# Fitting a minibinder to Campylobacter HypA

This site on HypA, a hydrogenase maturation factor from Campylobacter, poses a problem of mixed chemistry. One helix sets polar side chains among greasy ones, and a nearby hydrophobic strand follows an acidic loop. A binder has to cover the nonpolar surface while accommodating groups that would otherwise face water.

The target sequence: MHELSIVQNLVSLCEKNAAKENAKEISKIEIKVGRLSGVEPHYLQSAFDVYKAGTICENAELVINLQGIVIECLECGFGGELNENDFTCPKCKSQNLKVTDGEDMYLMRLEMK

The starting minibinder, 79 residues long: DREYIIALLRSIFGDVEVEERDGDVYIYVDRDSGYLVYDDEGYIVAFVNPKNPSIFKKIYEAADKLREEGYQVLIVKIQ

Structure prediction before any mutation:
Amino acid sequence: MHELSIVQNLVSLCEKNAAKENAKEISKIEIKVGRLSGVEPHYLQSAFDVYKAGTICENAELVINLQGIVIECLECGFGGELNENDFTCPKCKSQNLKVTDGEDMYLMRLEMK
Amino acid sequence: DREYIIALLRSIFGDVEVEERDGDVYIYVDRDSGYLVYDDEGYIVAFVNPKNPSIFKKIYEAADKLREEGYQVLIVKIQ
């Protein structure tokens, strides 16, 4: 994934939200990044730290929370996070799984002043 | 292939608004609820508000079709 494009659009969303709330700056951006998203957190952070200069996010903290792969087992009904490097149900070892979280990115929260 | 992506999104959503900004193609299903960015390196990022279920479902449908065609698609859920 192209982290700069993500950052540019996050800042644009921050500007739109700040305008709606009549806020003058963003103090924190909290996101959740799925382990299957292809987004590298440190690259995303580095791109944000460069891009934010001169924007409403200049003084903002970007908080990145990693989300593990969450599944629903279609054989036994287990719901939960997968063990590292094991794509089988932790309870029954079935490979018949539905991924319910960990593939996407989510804008969790904006804090404004 | 920007024209293919635009045509695919039109087949799913009907009317979409297309805007080019600095070599990136923005395709709006709705300016507040869902849009896609096809960047100058060929990556696709979809920004979607989960509180609009019909747009949310259609964005995921589009993402699945684009991934089948070999595009890299990231979905970003916004509020």
């Amino acid at each position: 994934m192209h982290e700069l494009s993500i950052v540019q659009n996050l800042v644009s969303l921050c500007e739109k939200n700040a305008a709606k709330e009549n806020a003058k700056e963003i103090s924190k951006i909290e996101i959740k990044v799925g382990r299957l998203s292809g987004v590298e957190p440190h690259y995303l952070q580095s791109a944000f730290d460069v891009y934010k200069a001169g924007t409403i996010c200049e003084n903002a903290e970007l908080v990145i929370n990693l989300q593990g792969i969450v599944i629903e087992c279609l054989e036994c009904g287990f719901g939960g996070e997968l063990n590292e490097n094991d794509f089988t149900c932790p309870k029954c070892k079935s490979q018949n799984l539905k991924v319910t979280d960990g593939e996407d990115m989510y804008l969790m929260r904006l804090e404004m002043k | 292939d920007r024209e293919y992506i635009i045509a695919l999104l039109r087949s799913i959503f009907g009317d979409v608004e297309v805007e080019e900004r600095d070599g990136d193609v923005y395709i709006y299903v709705d300016r507040d609820s869902g849009y896609l960015v096809y960047d100058d390196e060929g990556y696709i990022v979809a920004f979607v508000n989960p509180k609009n279920p019909s747009i949310f479902k259609k964005i995921y449908e589009a993402a699945d079709k684009l991934r089948e065609e070999g595009y890299q698609v990231l979905i970003v859920k916004i509020q």

Every structure and every verdict on binding here is computed rather than measured.

## The binder's pairing strand

Round 1 makes I78V, just past the binder's fifth strand, which pairs with a target strand. Compared with the starting design, it produces equivalent predicted binding. Valine reaches the target's Leu13 and Leu107 as isoleucine does, so the extra carbon seems dispensable. Only improvements are carried forward, and Ile78 stays.

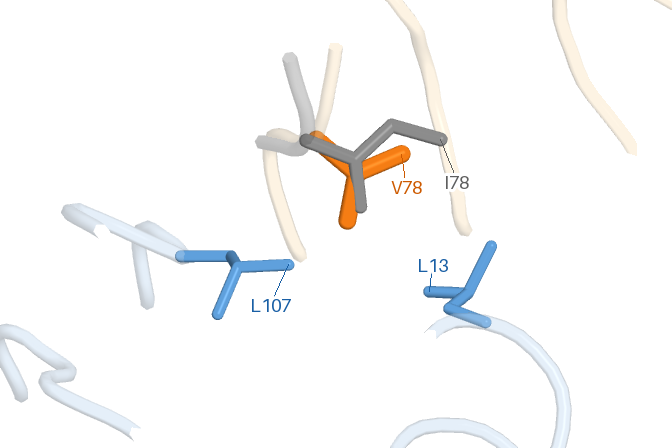
I78V beside the target's Leu13 and Leu107, with the old side chain gray, the new one orange and target residues blue. These views use one predicted model apiece and draw its polar contacts as dashes; a bond that most other predictions lack is treated as absent in the text.

Round 2 tries L74I within that binder strand, probably a neutral change for predicted binding. Leucine lies against the target's Ile6, Ser37, Val39 and Met105. Isoleucine keeps only Val39 and adds His2. A new contact between the binder's Ile75 and the target's Asp104 may offset some of the loss.

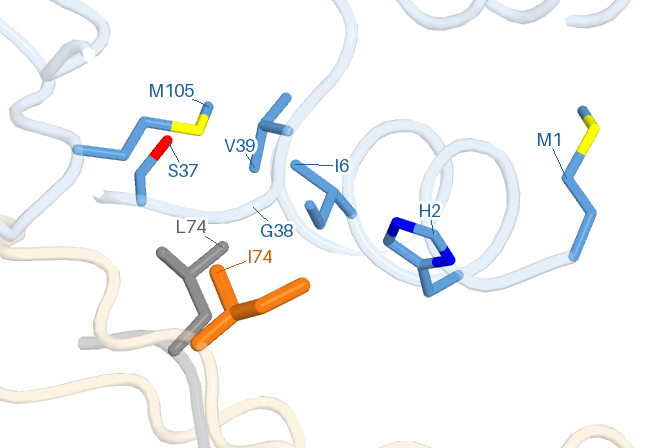
L74I among the target's His2, Ile6, Ser37, Val39 and Met105.

## The loop near the target's N-terminus

After D40A in round 3, the binder is expected to match the best design so far in affinity. Neither aspartate nor alanine holds a lasting target contact from this loop, which may be why removing the charge matters little.

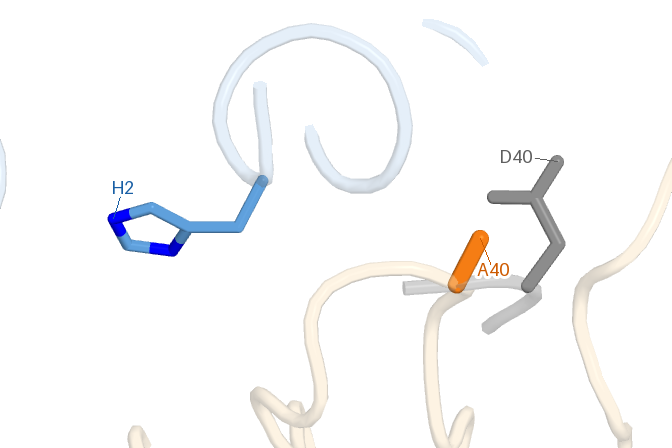
D40A near the target's His2.

In round 4, E41D leaves the binder no more or less sticky in the prediction. Glutamate only grazes the target's His2, and the shorter aspartate, with the same charge, brushes Met1 and His2. Neither loop mutation is kept.

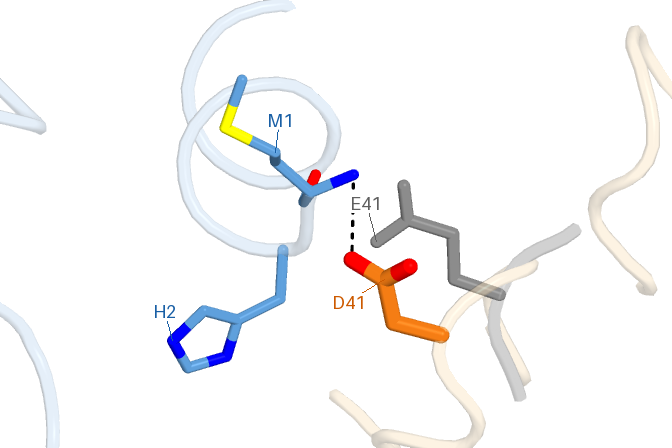
E41D with the target's Met1 and His2.

## Around the target's acidic loop

Round 5 puts Y60R in the binder's second helix and produces tighter predicted binding than the best design so far. Tyrosine's hydrogen bond to the target's Asp104 becomes a salt bridge. A positive charge plausibly suits this stretch of the target, which also carries Asp101 and Glu103. Arg60 is carried forward.

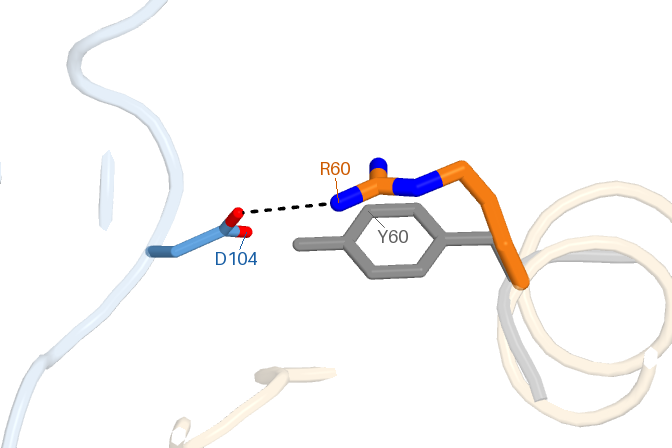
Y60R with the target's Asp104.

Round 6 tries L74P, which the calculation rates as probably a worse binder. Proline retains the target's His2 and Val39 but gives up Ile6, Ser37, Asp104 and Met105. Isoleucine has the same reduced contacts without penalty, so the likelier cause is the backbone: proline lacks an amide hydrogen and fits strands poorly. Leu74 stays.

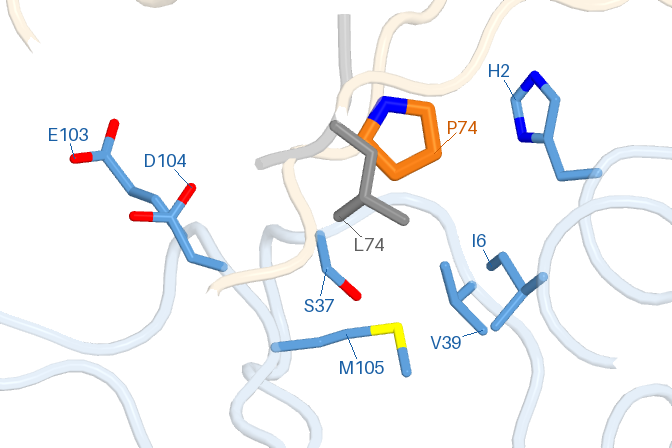
L74P among the target's His2, Ile6, Ser37, Val39, Asp104 and Met105.

## The sheet facing the target's helix

After Y26S in round 7, predicted affinity is level with the best design so far. Tyrosine, on the binder's second strand, touches and hydrogen-bonds to the target's Asn9, while serine makes no steady contact. A hydrogen bond can be worth little when water can replace it, as may happen here. Tyr26 stays.

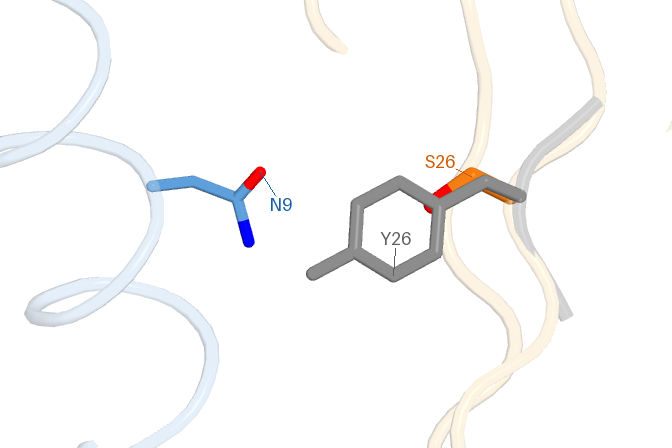
Y26S with the target's Asn9.

In round 8, F47T on the fourth strand renders the binder stickier in the prediction. Phenylalanine rests against the target's polar Asn9, whereas threonine hydrogen-bonds to it and touches Leu13. A hydroxyl paired with a methyl group appears to suit this mixed surface.

The neighbours adjust too, and may share in the gain. The binder's Tyr26 and Tyr35 lose their hydrogen bonds to Asn9, its Tyr43 replaces its Val45 against the target's Ile6, and its Gln72 bonds to the target's His2. Thr47 is kept alongside Arg60.

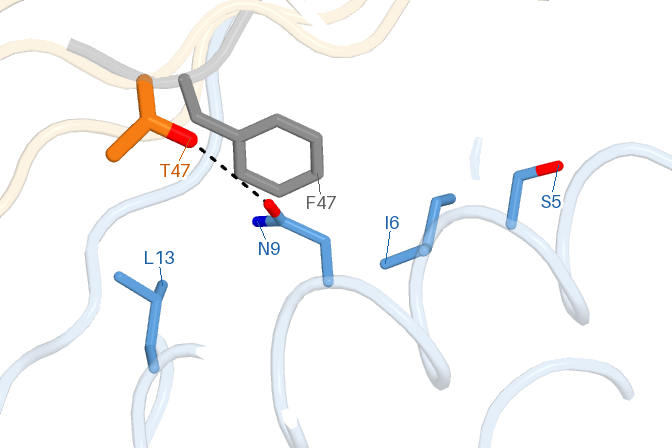
F47T with the target's Ser5, Ile6, Asn9 and Leu13.

Round 9 brings D39L to the third strand, computed to be probably neutral. Leucine trades aspartate's hydrogen bond to the target's Ser5 for packing. The binder's Asp40 takes over that bond and its Asp32 forms a salt bridge with the target's Lys20, but Thr47 loses its bond to the target's Asn9. These shifts may cancel, and Asp39 stays.

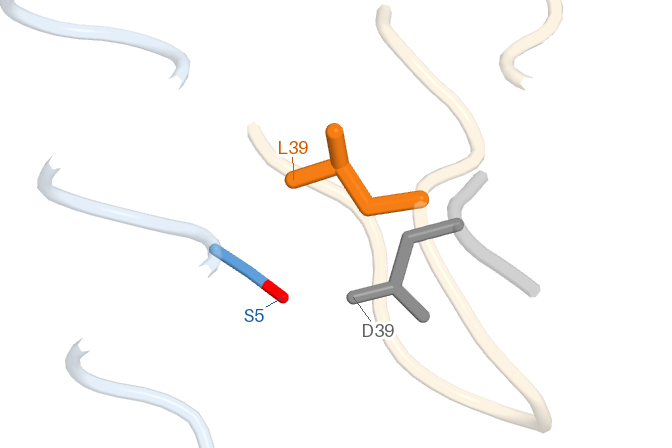
D39L with the target's Ser5.

## Charged side chains around the target's Asp104

After K77M in round 10, the binder is predicted to suffer a large loss in affinity. Lys77, on the fifth strand, forms a salt bridge with the target's Asp104, lies against and hydrogen-bonds to Tyr106, and pairs its backbone with Met105 and Leu107. Methionine is similarly long but uncharged, and with it no reliable complex emerges. The charged tip is probably important, and Lys77 stays.

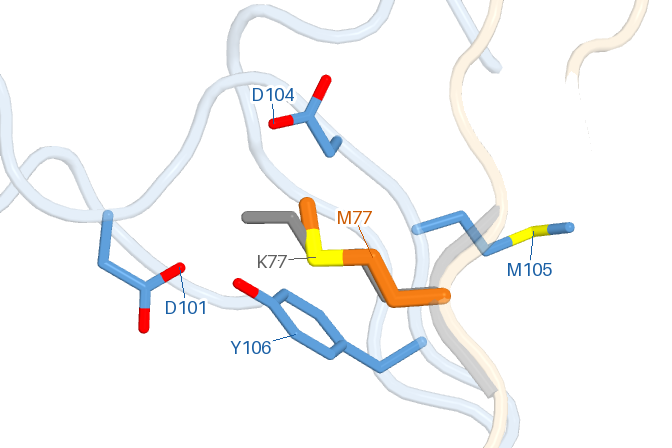
K77M with the target's Asp101, Asp104, Met105 and Tyr106.

In round 11, R60K leaves the modelled binder about as sticky as before. By now Arg60 only skims the target's Asp104, and lysine has no stable contact. This suggests that positive charge near the acidic loop counts for more than a particular salt bridge. Arg60 stays.

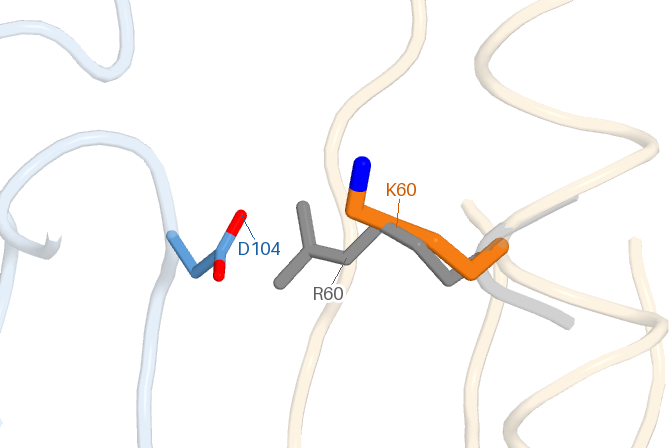
R60K with the target's Asp104.

Round 12 makes R60E, which produces looser predicted binding than the best design so far and is dropped. Glutamate also has no steady contact, and the shifts elsewhere match those seen with lysine. Charge is the main difference, so repulsion from the target's acidic loop is a reasonable inference.

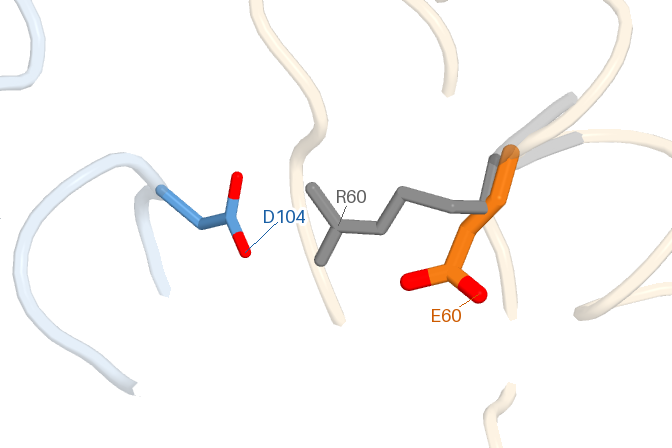
R60E with the target's Asp104.

Round 13 tries K77T, by prediction probably a far worse binder, and it is discarded. Threonine generally suits strands, but it is short and cannot replace lysine's salt bridge to the target's Asp104. As with methionine, the binder cannot be placed with confidence, which again points to the charge.

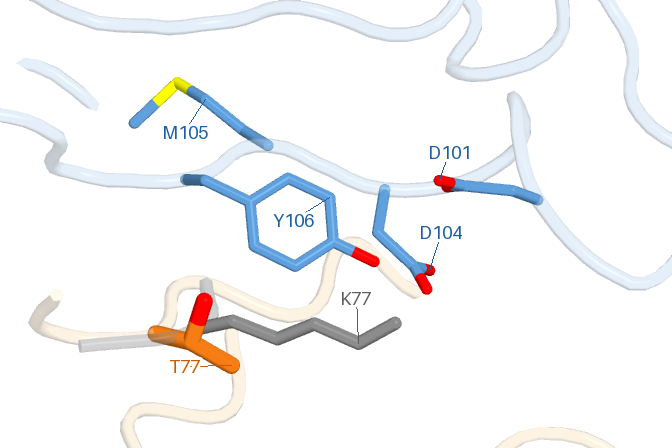
K77T with the target's Asp101, Asp104, Met105 and Tyr106.

After R67V in round 14, expected affinity falls sharply. Arg67, on the binder's second helix, has only a glancing contact with the target's Asp104, yet valine leaves no dependable binding arrangement. The contacts do not explain this, though lost charge or valine's poor fit in helices might. Arg67 stays.

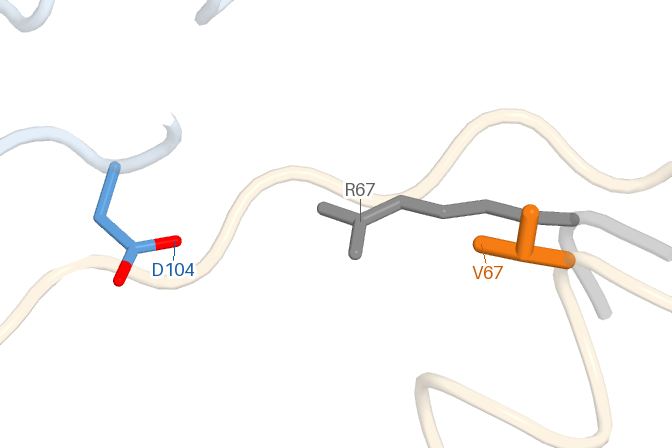
R67V with the target's Asp104.

## Across the binder's sheet

In round 15, D24A on the second strand makes the binder neither more nor less sticky in the model. Aspartate hardly reaches the target's Gln8 and alanine has no lasting contact, so little seems to be at stake. Asp24 stays.

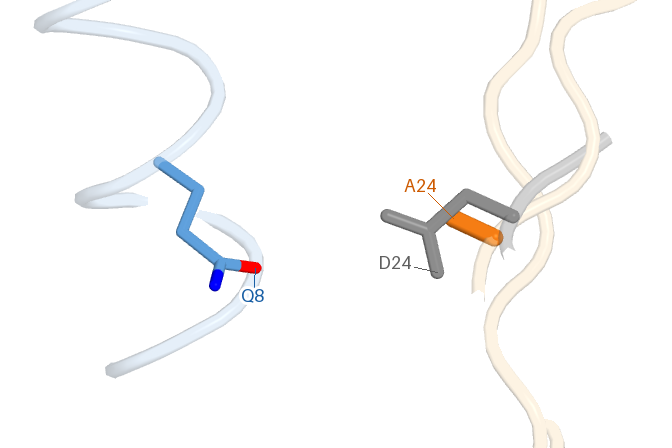
D24A near the target's Gln8.

Round 16 makes V76A on the fifth strand and produces far looser predicted binding than the best design so far. Valine sits against the target's Met105, whereas with alanine the binder shifts and this position meets Leu107. The binder's Asp39, Tyr43 and Thr47 lose contacts with the target's Ser5, Ile6 and Leu13, respectively. Valine's bulk apparently helps seat the whole sheet, and it is retained.

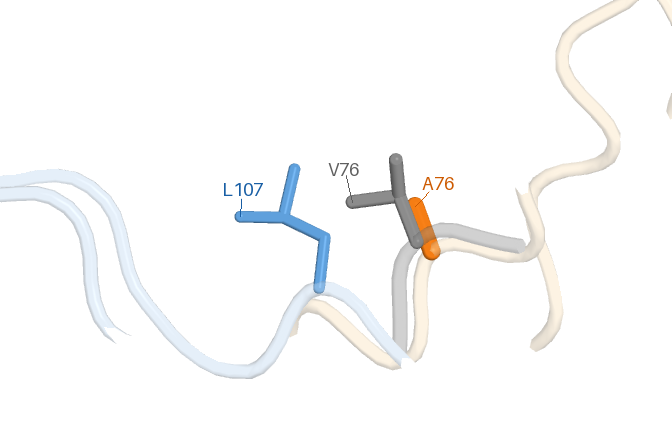
V76A with the target's Leu107.

Round 17 tries V45I on the fourth strand, and the computed verdict is probably a better binder. Isoleucine keeps valine's contacts with the target's Ser5 and Asn9 and also reaches Ile6, while the binder's Tyr35 regains its hydrogen bond to Asn9. The extra carbon likely fills space against the helix while preserving the branched shape that strands favor. Ile45 is carried forward.

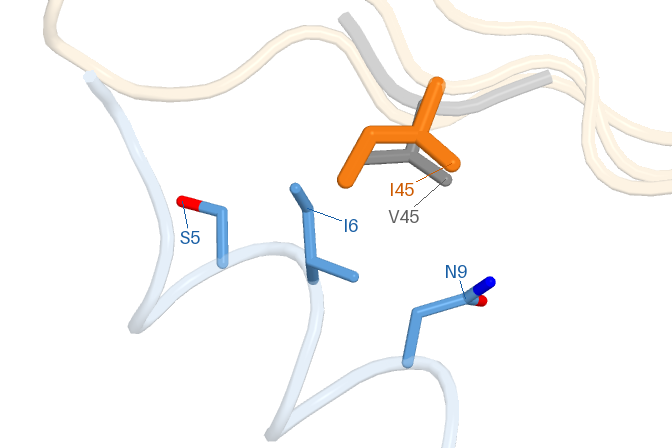
V45I with the target's Ser5, Ile6 and Asn9.

After T47F in round 18, the binder shows a large predicted loss in affinity relative to the best design so far. The restored phenylalanine still touches the target's Asn9 but gives up the hydrogen bond and the Leu13 contact, and the binder's Tyr43 leaves the target's Ile6. This mirrors round 8 and suggests that the ring fits poorly here. Thr47 stays.

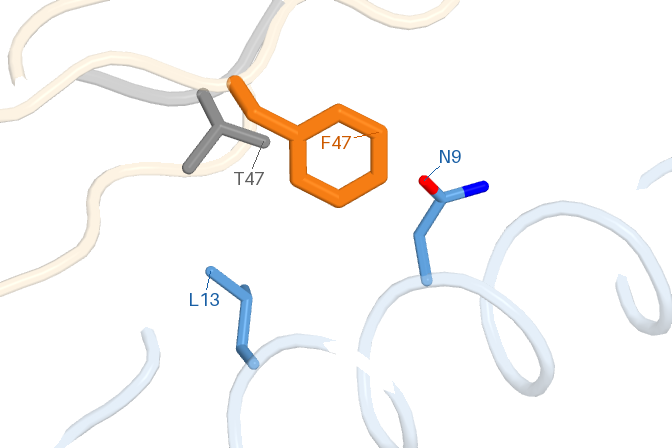
T47F with the target's Asn9 and Leu13.

## The whole interface

The best design overall carries V45I, F47T and Y60R, and is predicted to bind far better than the start, with a confidently modelled interface.

Its sequence: DREYIIALLRSIFGDVEVEERDGDVYIYVDRDSGYLVYDDEGYIIATVNPKNPSIFKKIREAADKLREEGYQVLIVKIQ

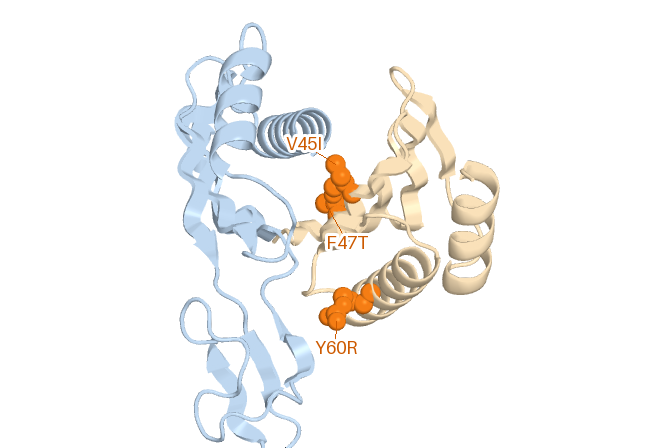
The final complex, with the target pale blue, the binder pale orange and the side chains that differ from the start as orange spheres.

Along the target's Met105 to Leu107, the predictions favor a paired binder strand, with valine at position 76 against Met105 and lysine at 77 reaching Asp104 and Tyr106. Binder position 74 accepts leucine or isoleucine, and 78 isoleucine or valine. Near the target's acidic loop they favor positive charge: arginine or lysine at binder position 60, and arginine at 67. Against the target's helix they favor compact, branched side chains, with isoleucine at binder position 45 covering Ile6 and threonine at 47 meeting Asn9 and Leu13.

The mutations tried at binder positions 24, 26, 39, 40 and 41 make little difference. What the predictions disfavor is proline at 74, alanine at 76, phenylalanine at 47, negative charge at 60, and the uncharged replacements tried at 67 and 77.